Researcher: The target is the cell division protein ZapA, from a Poribacteria bacterium. What are the two sequences?

Modeller: They are as follows, each numbered sequentially.

Target, ZapA: MDKKSIKVEIYGAQYTLRASDEDEMKVRKVAQLVDRIMKEIKSRTGYDSPANLAILAALNIADQLYDSQEQFEKIARRLIDNLDRVLTTTS

Starting binder, a nanobody: DVQLVESGGGVVQPGGSLRLSCVASGYDVSIMSNGWYRQAPGKEREKVAHIYILDLTDYADSAKGRFTISRDESKNTVYLQMNSLRPEDTAAYYCRAFWRLLGLDYWGQGTLVTVSS

Here is the predicted structure of the unmutated complex.
């Protein structure tokens, strides 16, 4: 449990997040990604509510993840099948 | 004011390679969904590959193992590396940028790839 509080800025507001020393750079990159997405949605759509922009950002992130998951599931299934084959057939 | 400009098409022999480039302006290639599509004569335009945030990717079955989509944020450019080309890969190739749930959809003018002996 070697987590600390770090502060990030997203769309003009400050948030305190929990991260290990190893994860701090990743957490800052994630915050920057969300900030960039919210700013881009604002410029494209003209929405002015940070809450609405955050919801739209979350929806777009989820949609992209969902679209990519089909390929990820195929890869994960092949890995599981290969491991099962090795573990059950080696003797 | 989004613009997508493809380049790198040409005539190549079967088994050859090409790298297509799509230089983008007016948006950030690292946060929108980007893709390559192709249209052969007399056929409908079809997906070749998509790249999403965090370099998540999705390929059409015809492209798997031969084509690689990638991007370079510093040049705001999306690439399609095409290896082991076949005559059936002959098509006009189009770069696409989109955010589906916001109804944003942008296309380049296309670059022609011809694979023939």
């Amino acid at each position: 449990m070697d987590k600390k509080s770090i502060k990030v800025e997203i769309y003009g507001a400050q948030y305190t997040l929990r991260a290990s020393d190893e994860d701090e750079m990743k957490v800052r990159k994630v915050a920057q990604l969300v900030d960039r997405i919210m700013k881009e949605i604002k410029s494209r759509t003209g929405y002015d509510s940070p809450a609405n922009l955050a919801i739209l950002a979350a929806l777009n992130i989820a949609d992209q993840l969902y679209d990519s998951q089909e390929q990820f599931e195929k890869i994960a299934r092949r890995l599981i099948d290969n491991l099962d084959r090795v573990l059950t057939t080696t003797s | 004011d989004v613009q997508l400009v493809e380049s790198g098409g040409g005539v190549v022999q079967p088994g050859g390679s090409l790298r297509l480039s799509c230089v983008a302006s007016g948006y950030d290639v690292s946060i929108m969904s980007n893709g390559w599509y192709r249209q052969a004569p007399g056929k409908e335009r079809e997906k070749v590959a998509h790249i999403y945030i965090l370099d998540l990717t999705d390929y059409a079955d015809s492209a798997k193992g031969r084509f690689t989509i990638s991007r370079d944020e510093s040049k705001n450019t999306v690439y399609l590396q095409m290896n082991s080309l076949r005559p059936e890969d002959t098509a006009a190739y189009y770069c696409r940028a989109f955010w589906r749930l916001l109804g944003l959809d942008y296309w380049g003018q296309g670059t022609l790839v011809t694979v023939s002996s």

The structures and the binding outcomes are all computed: each verdict comes from scoring a predicted interface, not from a measurement.

Researcher: Take G26L in CDR1 together with W99R in CDR3. How does that design compare with the start?

Modeller: The predicted effect is strongly negative, so the start remains the best design so far. There, Gly26 makes a backbone hydrogen bond to the target's Arg44, while Trp99 lies against Ile37, Glu40, Ile41 and Asn60. The model gives no reliable placement for either Leu26 or Arg99, so new contacts can't explain the drop. One plausible cost is putting a charged side chain where a hydrophobic one met Ile37 and Ile41, but the two replacements aren't separated.

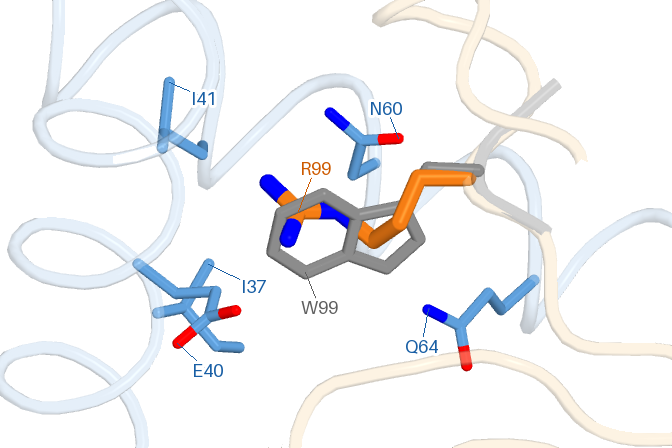
W99R, with the old side chain in gray, the new one in orange and target residues Ile37, Glu40, Ile41, Asn60 and Gln64 in blue. Here and below, any dashes link polar atoms that lie close in one sampled model; only those that persist from model to model count as bonds in the text.

Researcher: What about M32Y in CDR1 with W99M in CDR3?

Modeller: The predicted effect is positive, and both replacements carry forward in the new best design so far. Met32 had no lasting contact with the target; Tyr32 rests against Glu40 and hydrogen-bonds to it. Met99 keeps only Asn60 from tryptophan's wider set of neighbors. The likely gain is at position 32, where tyrosine offers both a ring and a polar group, though the design doesn't isolate it.

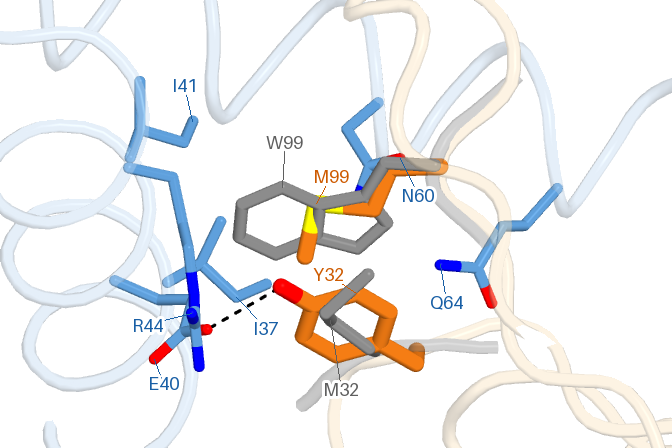
W99M and M32Y, shown with target residues Ile37, Glu40, Ile41, Arg44, Asn60 and Gln64.

Researcher: Now Y32L, again in CDR1, paired with L101W in CDR3. Does the design hold up?

Modeller: No, the predicted effect is strongly negative, and the best design so far stands. Leu32 still touches Glu40 but can't replace tyrosine's hydrogen bond. Trp101 meets the same target residues as Leu101 did, Leu59 and Asp63. The lost polar contact is a reasonable suspect; whether tryptophan's extra bulk also hurts can't be told from the contacts.

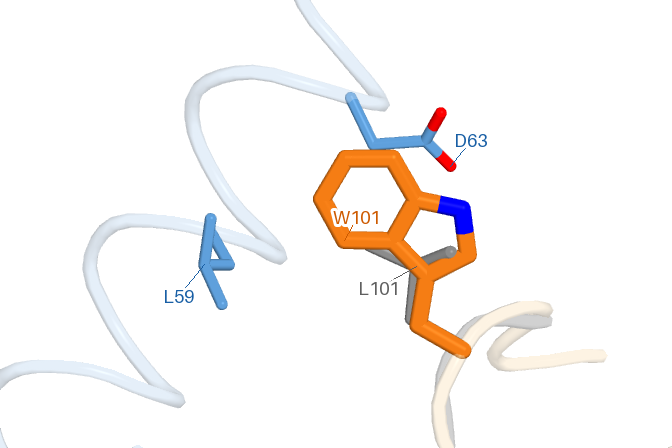
L101W, shown with target residues Leu59 and Asp63.

Researcher: Suppose two CDR3 leucines are trimmed instead: L101A and L104V.

Modeller: The predicted effect is neutral, so neither is carried forward. Leu101 sits on Leu59 and Asp63, whereas Ala101 reaches Asn60. Leu104 covers Arg44, and Val104 has no steady contact. Elsewhere, Tyr32 gains a hydrogen bond to Arg44, Arg100 leans on Asp63, and Leu102 trades Leu56 for Arg44. These gains may offset the contacts lost by the smaller side chains.

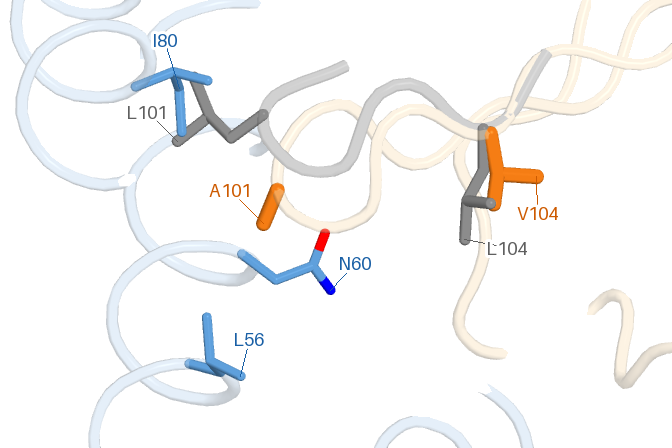
L101A and L104V, shown with target residues Leu56, Asn60 and Ile80.

Researcher: And Y32R in CDR1 with L54M in CDR2?

Modeller: That design has a strongly negative predicted effect and is set aside. Arg32 swaps tyrosine's hydrogen bond to Glu40 for a salt bridge, but its positive charge also lies near the target's Arg44. Met54 stays against Leu33, just as Leu54 did, and Leu102 loses Leu56. Repulsion from Arg44 may cancel what the salt bridge offers.

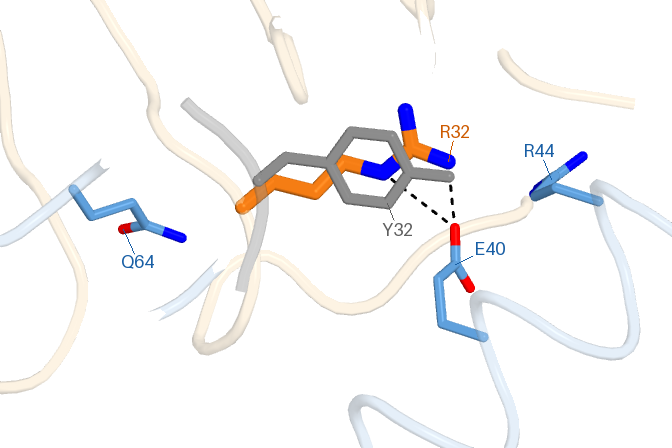
Y32R, shown with target residues Glu40, Arg44 and Gln64.

Researcher: Next come two small trims to valine, I31V in CDR1 and L101V in CDR3.

Modeller: Here the predicted effect is positive, and both valines enter the best design so far. Val31 keeps isoleucine's contacts with Arg36, Ile37 and Glu40, and its backbone now hydrogen-bonds to Asn60 as well as Gln64. Val101 keeps Leu59 and Asp63 and adds Asn60. Arg100 also settles on Asp63, and Leu102 on Thr45. A slightly smaller hydrophobic side chain seems to suit one or both sites; which one matters more is unresolved.

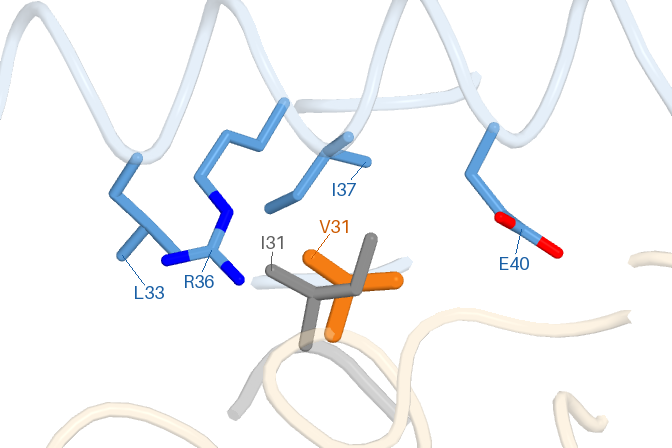
I31V, shown with target residues Leu33, Arg36, Ile37 and Glu40.

Researcher: What if CDR2 takes I53L while CDR3 takes M99W and V101L?

Modeller: The predicted effect is strongly negative, and the best design so far keeps Ile53, Met99 and Val101. On paper the contacts look generous: Leu53 adds Ile37 to isoleucine's neighbors, and Trp99 recovers Ile37, Glu40 and Ile41 while hydrogen-bonding to Asn60. Yet Leu101 no longer meets Asn60, Val31 loses its backbone bond there, Arg100 comes off Asp63, and Leu102 leaves Ile41. Those losses hardly account for so large a drop, so the cause stays open.

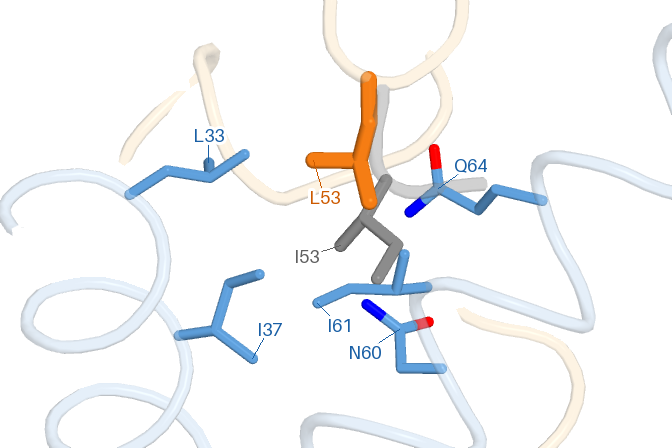
I53L, shown with target residues Leu33, Ile37, Asn60, Ile61 and Gln64.

Researcher: Consider Y52S and D58E in CDR2, along with L102Y in CDR3.

Modeller: Again the predicted effect is strongly negative, and nothing carries over. Tyr52 spans Gln64, Asp67 and Ser68; Ser52 only grazes Gln64. Asp58 sits at the edge near Asp67 and Gln71, and Glu58 has just a slight contact with Gln71. Leu102 touches Ile41, Thr45 and Leu56, but Tyr102 keeps only Leu56. Val31 also loses both backbone hydrogen bonds. The shrinking contact area at 52 and 102 is a likely contributor, with the shares unknown.

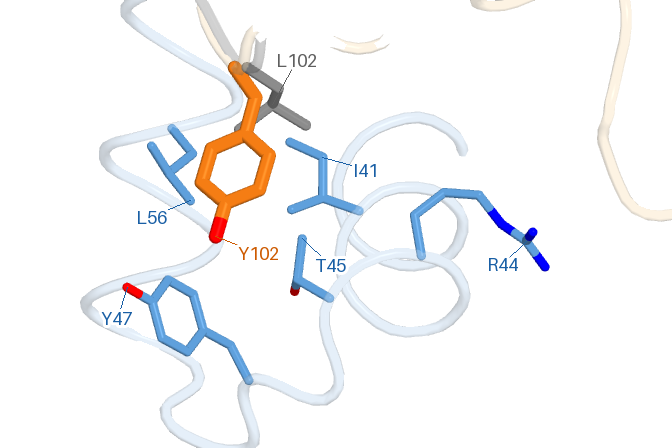
L102Y, shown with target residues Ile41, Arg44, Thr45, Tyr47 and Leu56.

Researcher: How does Y27R in CDR1 fare alongside L56F in CDR2?

Modeller: Its predicted effect is negative, so Tyr27 and Leu56 stay. Tyr27 has only a marginal contact with Glu40. Arg27 forms a salt bridge with Glu40 but also crowds the like-charged Arg44, and Gly26 loses its backbone hydrogen bond to Arg44. Phe56 holds leucine's place on Ser68 and adds Phe72. The added positive charge near Arg44 may be the weakness, although the pair is untested separately.

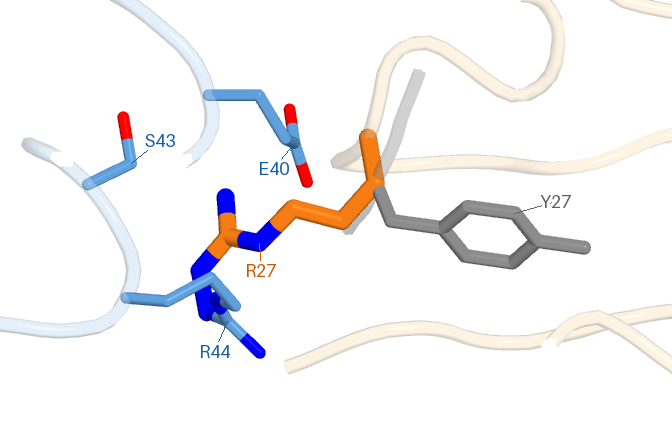
Y27R, shown with target residues Glu40, Ser43 and Arg44.

Researcher: Would threonine work at two sites, S33T in CDR1 and Y52T in CDR2?

Modeller: The predicted effect is negative, and the best design so far is unchanged. Ser33 and Thr33 both make only a light contact with Gln64. Tyr52, however, covers Gln64, Asp67 and Ser68, while Thr52 keeps Gln64 alone; Leu56 also loses Ser68. Threonine is probably too small to replace the tyrosine ring's coverage.

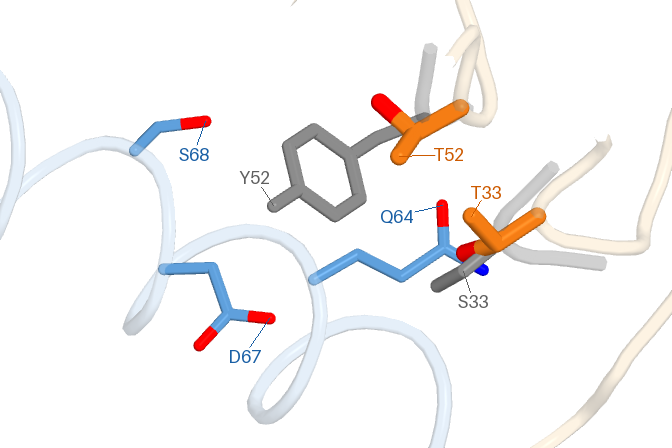
Y52T and S33T, shown with target residues Gln64, Asp67 and Ser68.

Researcher: Staying in CDR3, what do F98W and L102V do together?

Modeller: Very little: the predicted effect is neutral, and neither is adopted from this design. Phe98 only brushes Asp67, and Trp98 has no steady contact. Val102 keeps Thr45 and Leu56 but gives up Ile41, which Met99 now reaches. Ile53 loses Leu33. Met99 picking up Ile41 may compensate for the shorter side chain at 102.

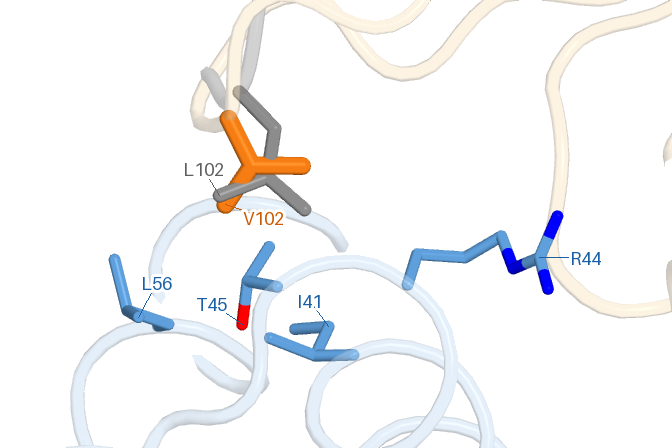
L102V, shown with target residues Ile41, Arg44, Thr45 and Leu56.

Researcher: Let's look at Y32S in CDR1 with Y59R in CDR2.

Modeller: The predicted effect is negative, leaving the best design so far as it was. Tyr32's contact and hydrogen bond with Glu40 both vanish, and Ser32 merely skims Gln64. At the edge, Tyr59 has a slight contact with Gln71, to which Arg59 makes a backbone hydrogen bond. That bond doesn't appear to make up for losing tyrosine's reach at position 32.

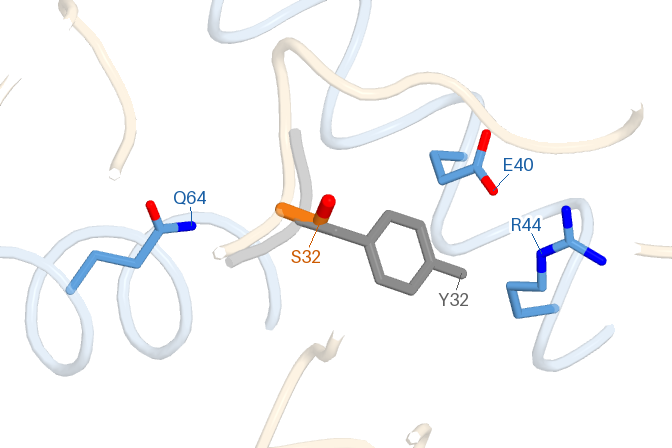
Y32S, shown with target residues Glu40, Arg44 and Gln64.

Researcher: Does Y32L behave differently when its partner is I53Y in CDR2?

Modeller: The predicted effect is strongly negative here too, and both original residues remain. Leu32 touches Glu40 without the hydrogen bond. Tyr53 keeps isoleucine's neighbors, Leu33, Ile61 and Gln64, then adds Ile37 and a hydrogen bond to Asn60. But Val31 loses its backbone hydrogen bonds to Asn60 and Gln64. The larger Tyr53 may disturb the neighboring loop, so its own extra contacts don't translate into stronger predicted binding.

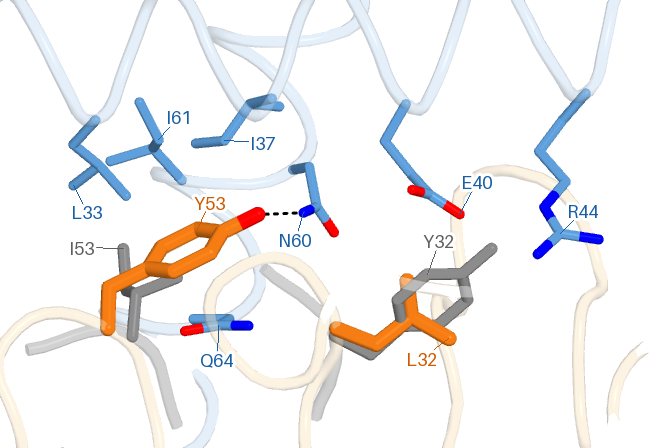
I53Y and Y32L, shown with target residues Leu33, Ile37, Glu40, Arg44, Asn60, Ile61 and Gln64.

Researcher: Three replacements next: D58N in CDR2, plus F98W and G103D in CDR3.

Modeller: The predicted effect is positive, and all three join the best design so far. Asp58 only skirted Asp67 and Gln71; the side chain of Asn58 hydrogen-bonds to the backbone of Asp67. Trp98 grazes Asp67 much as Phe98 did, and position 103 has no steady target contact before or after. Removing a negative charge beside Asp67 is the most visible reason for the gain, but the other two can't be ruled out.

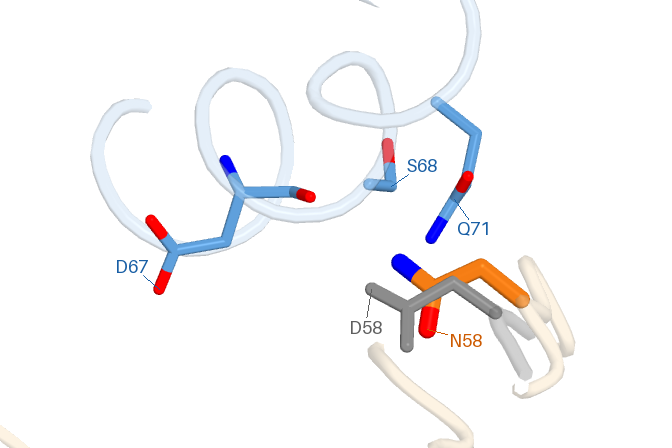
D58N, shown with target residues Asp67, Ser68 and Gln71.

Researcher: And if two CDR1 serines are cut back, S30G and S33A?

Modeller: The predicted effect is neutral, so the serines stay. Ser30 hydrogen-bonds to Arg36, whereas Gly30 only brushes Leu33 and Arg36. Ala33 keeps the same faint contact with Gln64 as Ser33, and Leu102 loses Arg44. The prediction seems to lean little on these two polar side chains.

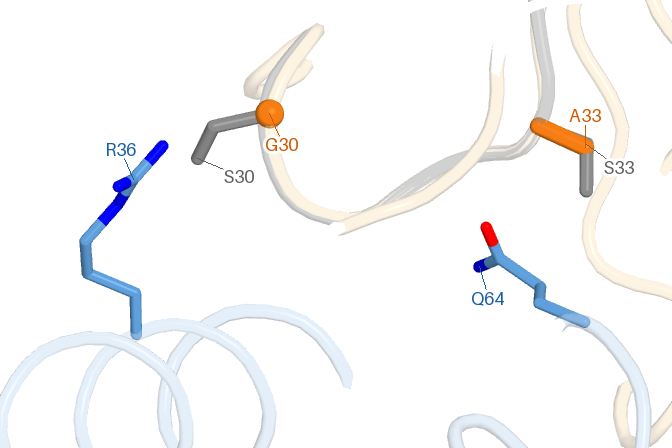
S30G and S33A, shown with target residues Arg36 and Gln64.

Researcher: What happens with Y32D in CDR1 and R100S in CDR3?

Modeller: The predicted effect is negative, and the design is not kept. Asp32 forms a salt bridge with Arg44 but places its negative charge near Glu40, where tyrosine had hydrogen-bonded. Arg100 has salt bridges with Asp63 and Asp67; Ser100 only grazes Asp63. Losing favorable charge pairing at 100 and adding repulsion at 32 both plausibly count.

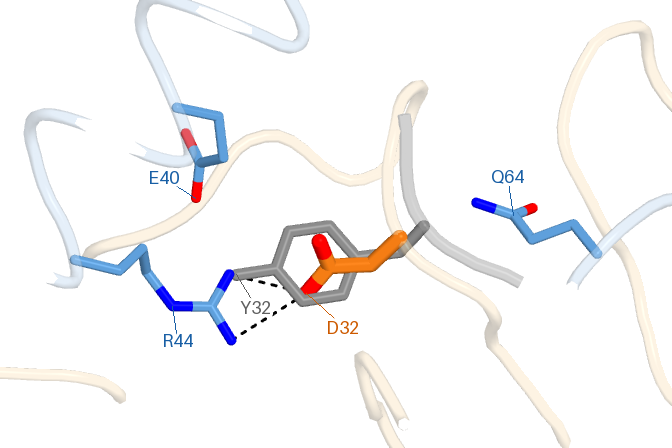
Y32D, shown with target residues Glu40, Arg44 and Gln64.

Researcher: Which design finishes as the best, then?

Modeller: It is the one carrying I31V, M32Y, D58N, F98W, W99M, L101V and G103D. Against the start, the predicted effect is strongly positive.

Final binder: DVQLVESGGGVVQPGGSLRLSCVASGYDVSVYSNGWYRQAPGKEREKVAHIYILDLTNYADSAKGRFTISRDESKNTVYLQMNSLRPEDTAAYYCRAWMRVLDLDYWGQGTLVTVSS

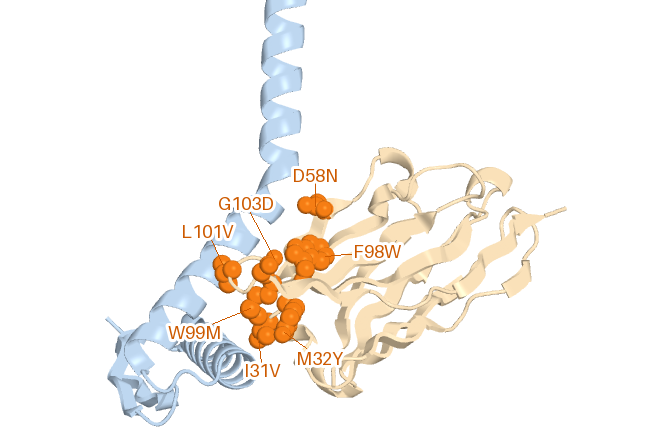
The whole final complex, with ZapA in pale blue, the binder in pale orange and the side chains that differ from the start as orange spheres.

Researcher: What does this target want from a binder?

Modeller: The predictions favor a tyrosine at position 32, able to touch and hydrogen-bond to Glu40. Leucine, serine, arginine and aspartate there all appear in weaker designs, though always with a partner. Because Glu40 and Arg44 sit close together, a charged side chain near them risks attracting one and repelling the other.

Tyr52 deserves its size: serine and threonine both give up Asp67 and Ser68. For the hydrophobic contacts, the predictions favor Val31, Ile53 and Val101, with Met99 ahead of tryptophan or arginine, though none of these is tested alone. Position 102 tolerates leucine or valine, while tyrosine appears only in a much weaker combined design.

Near the acidic Asp63 and Asp67, the favored pattern is a positive Arg100 and a neutral Asn58. Ser30 and Ser33 look more open to change. Above all, avoid judging a replacement by its contact list alone: larger side chains at 53 and 99 gain neighbors in designs that are nevertheless predicted to bind far less well.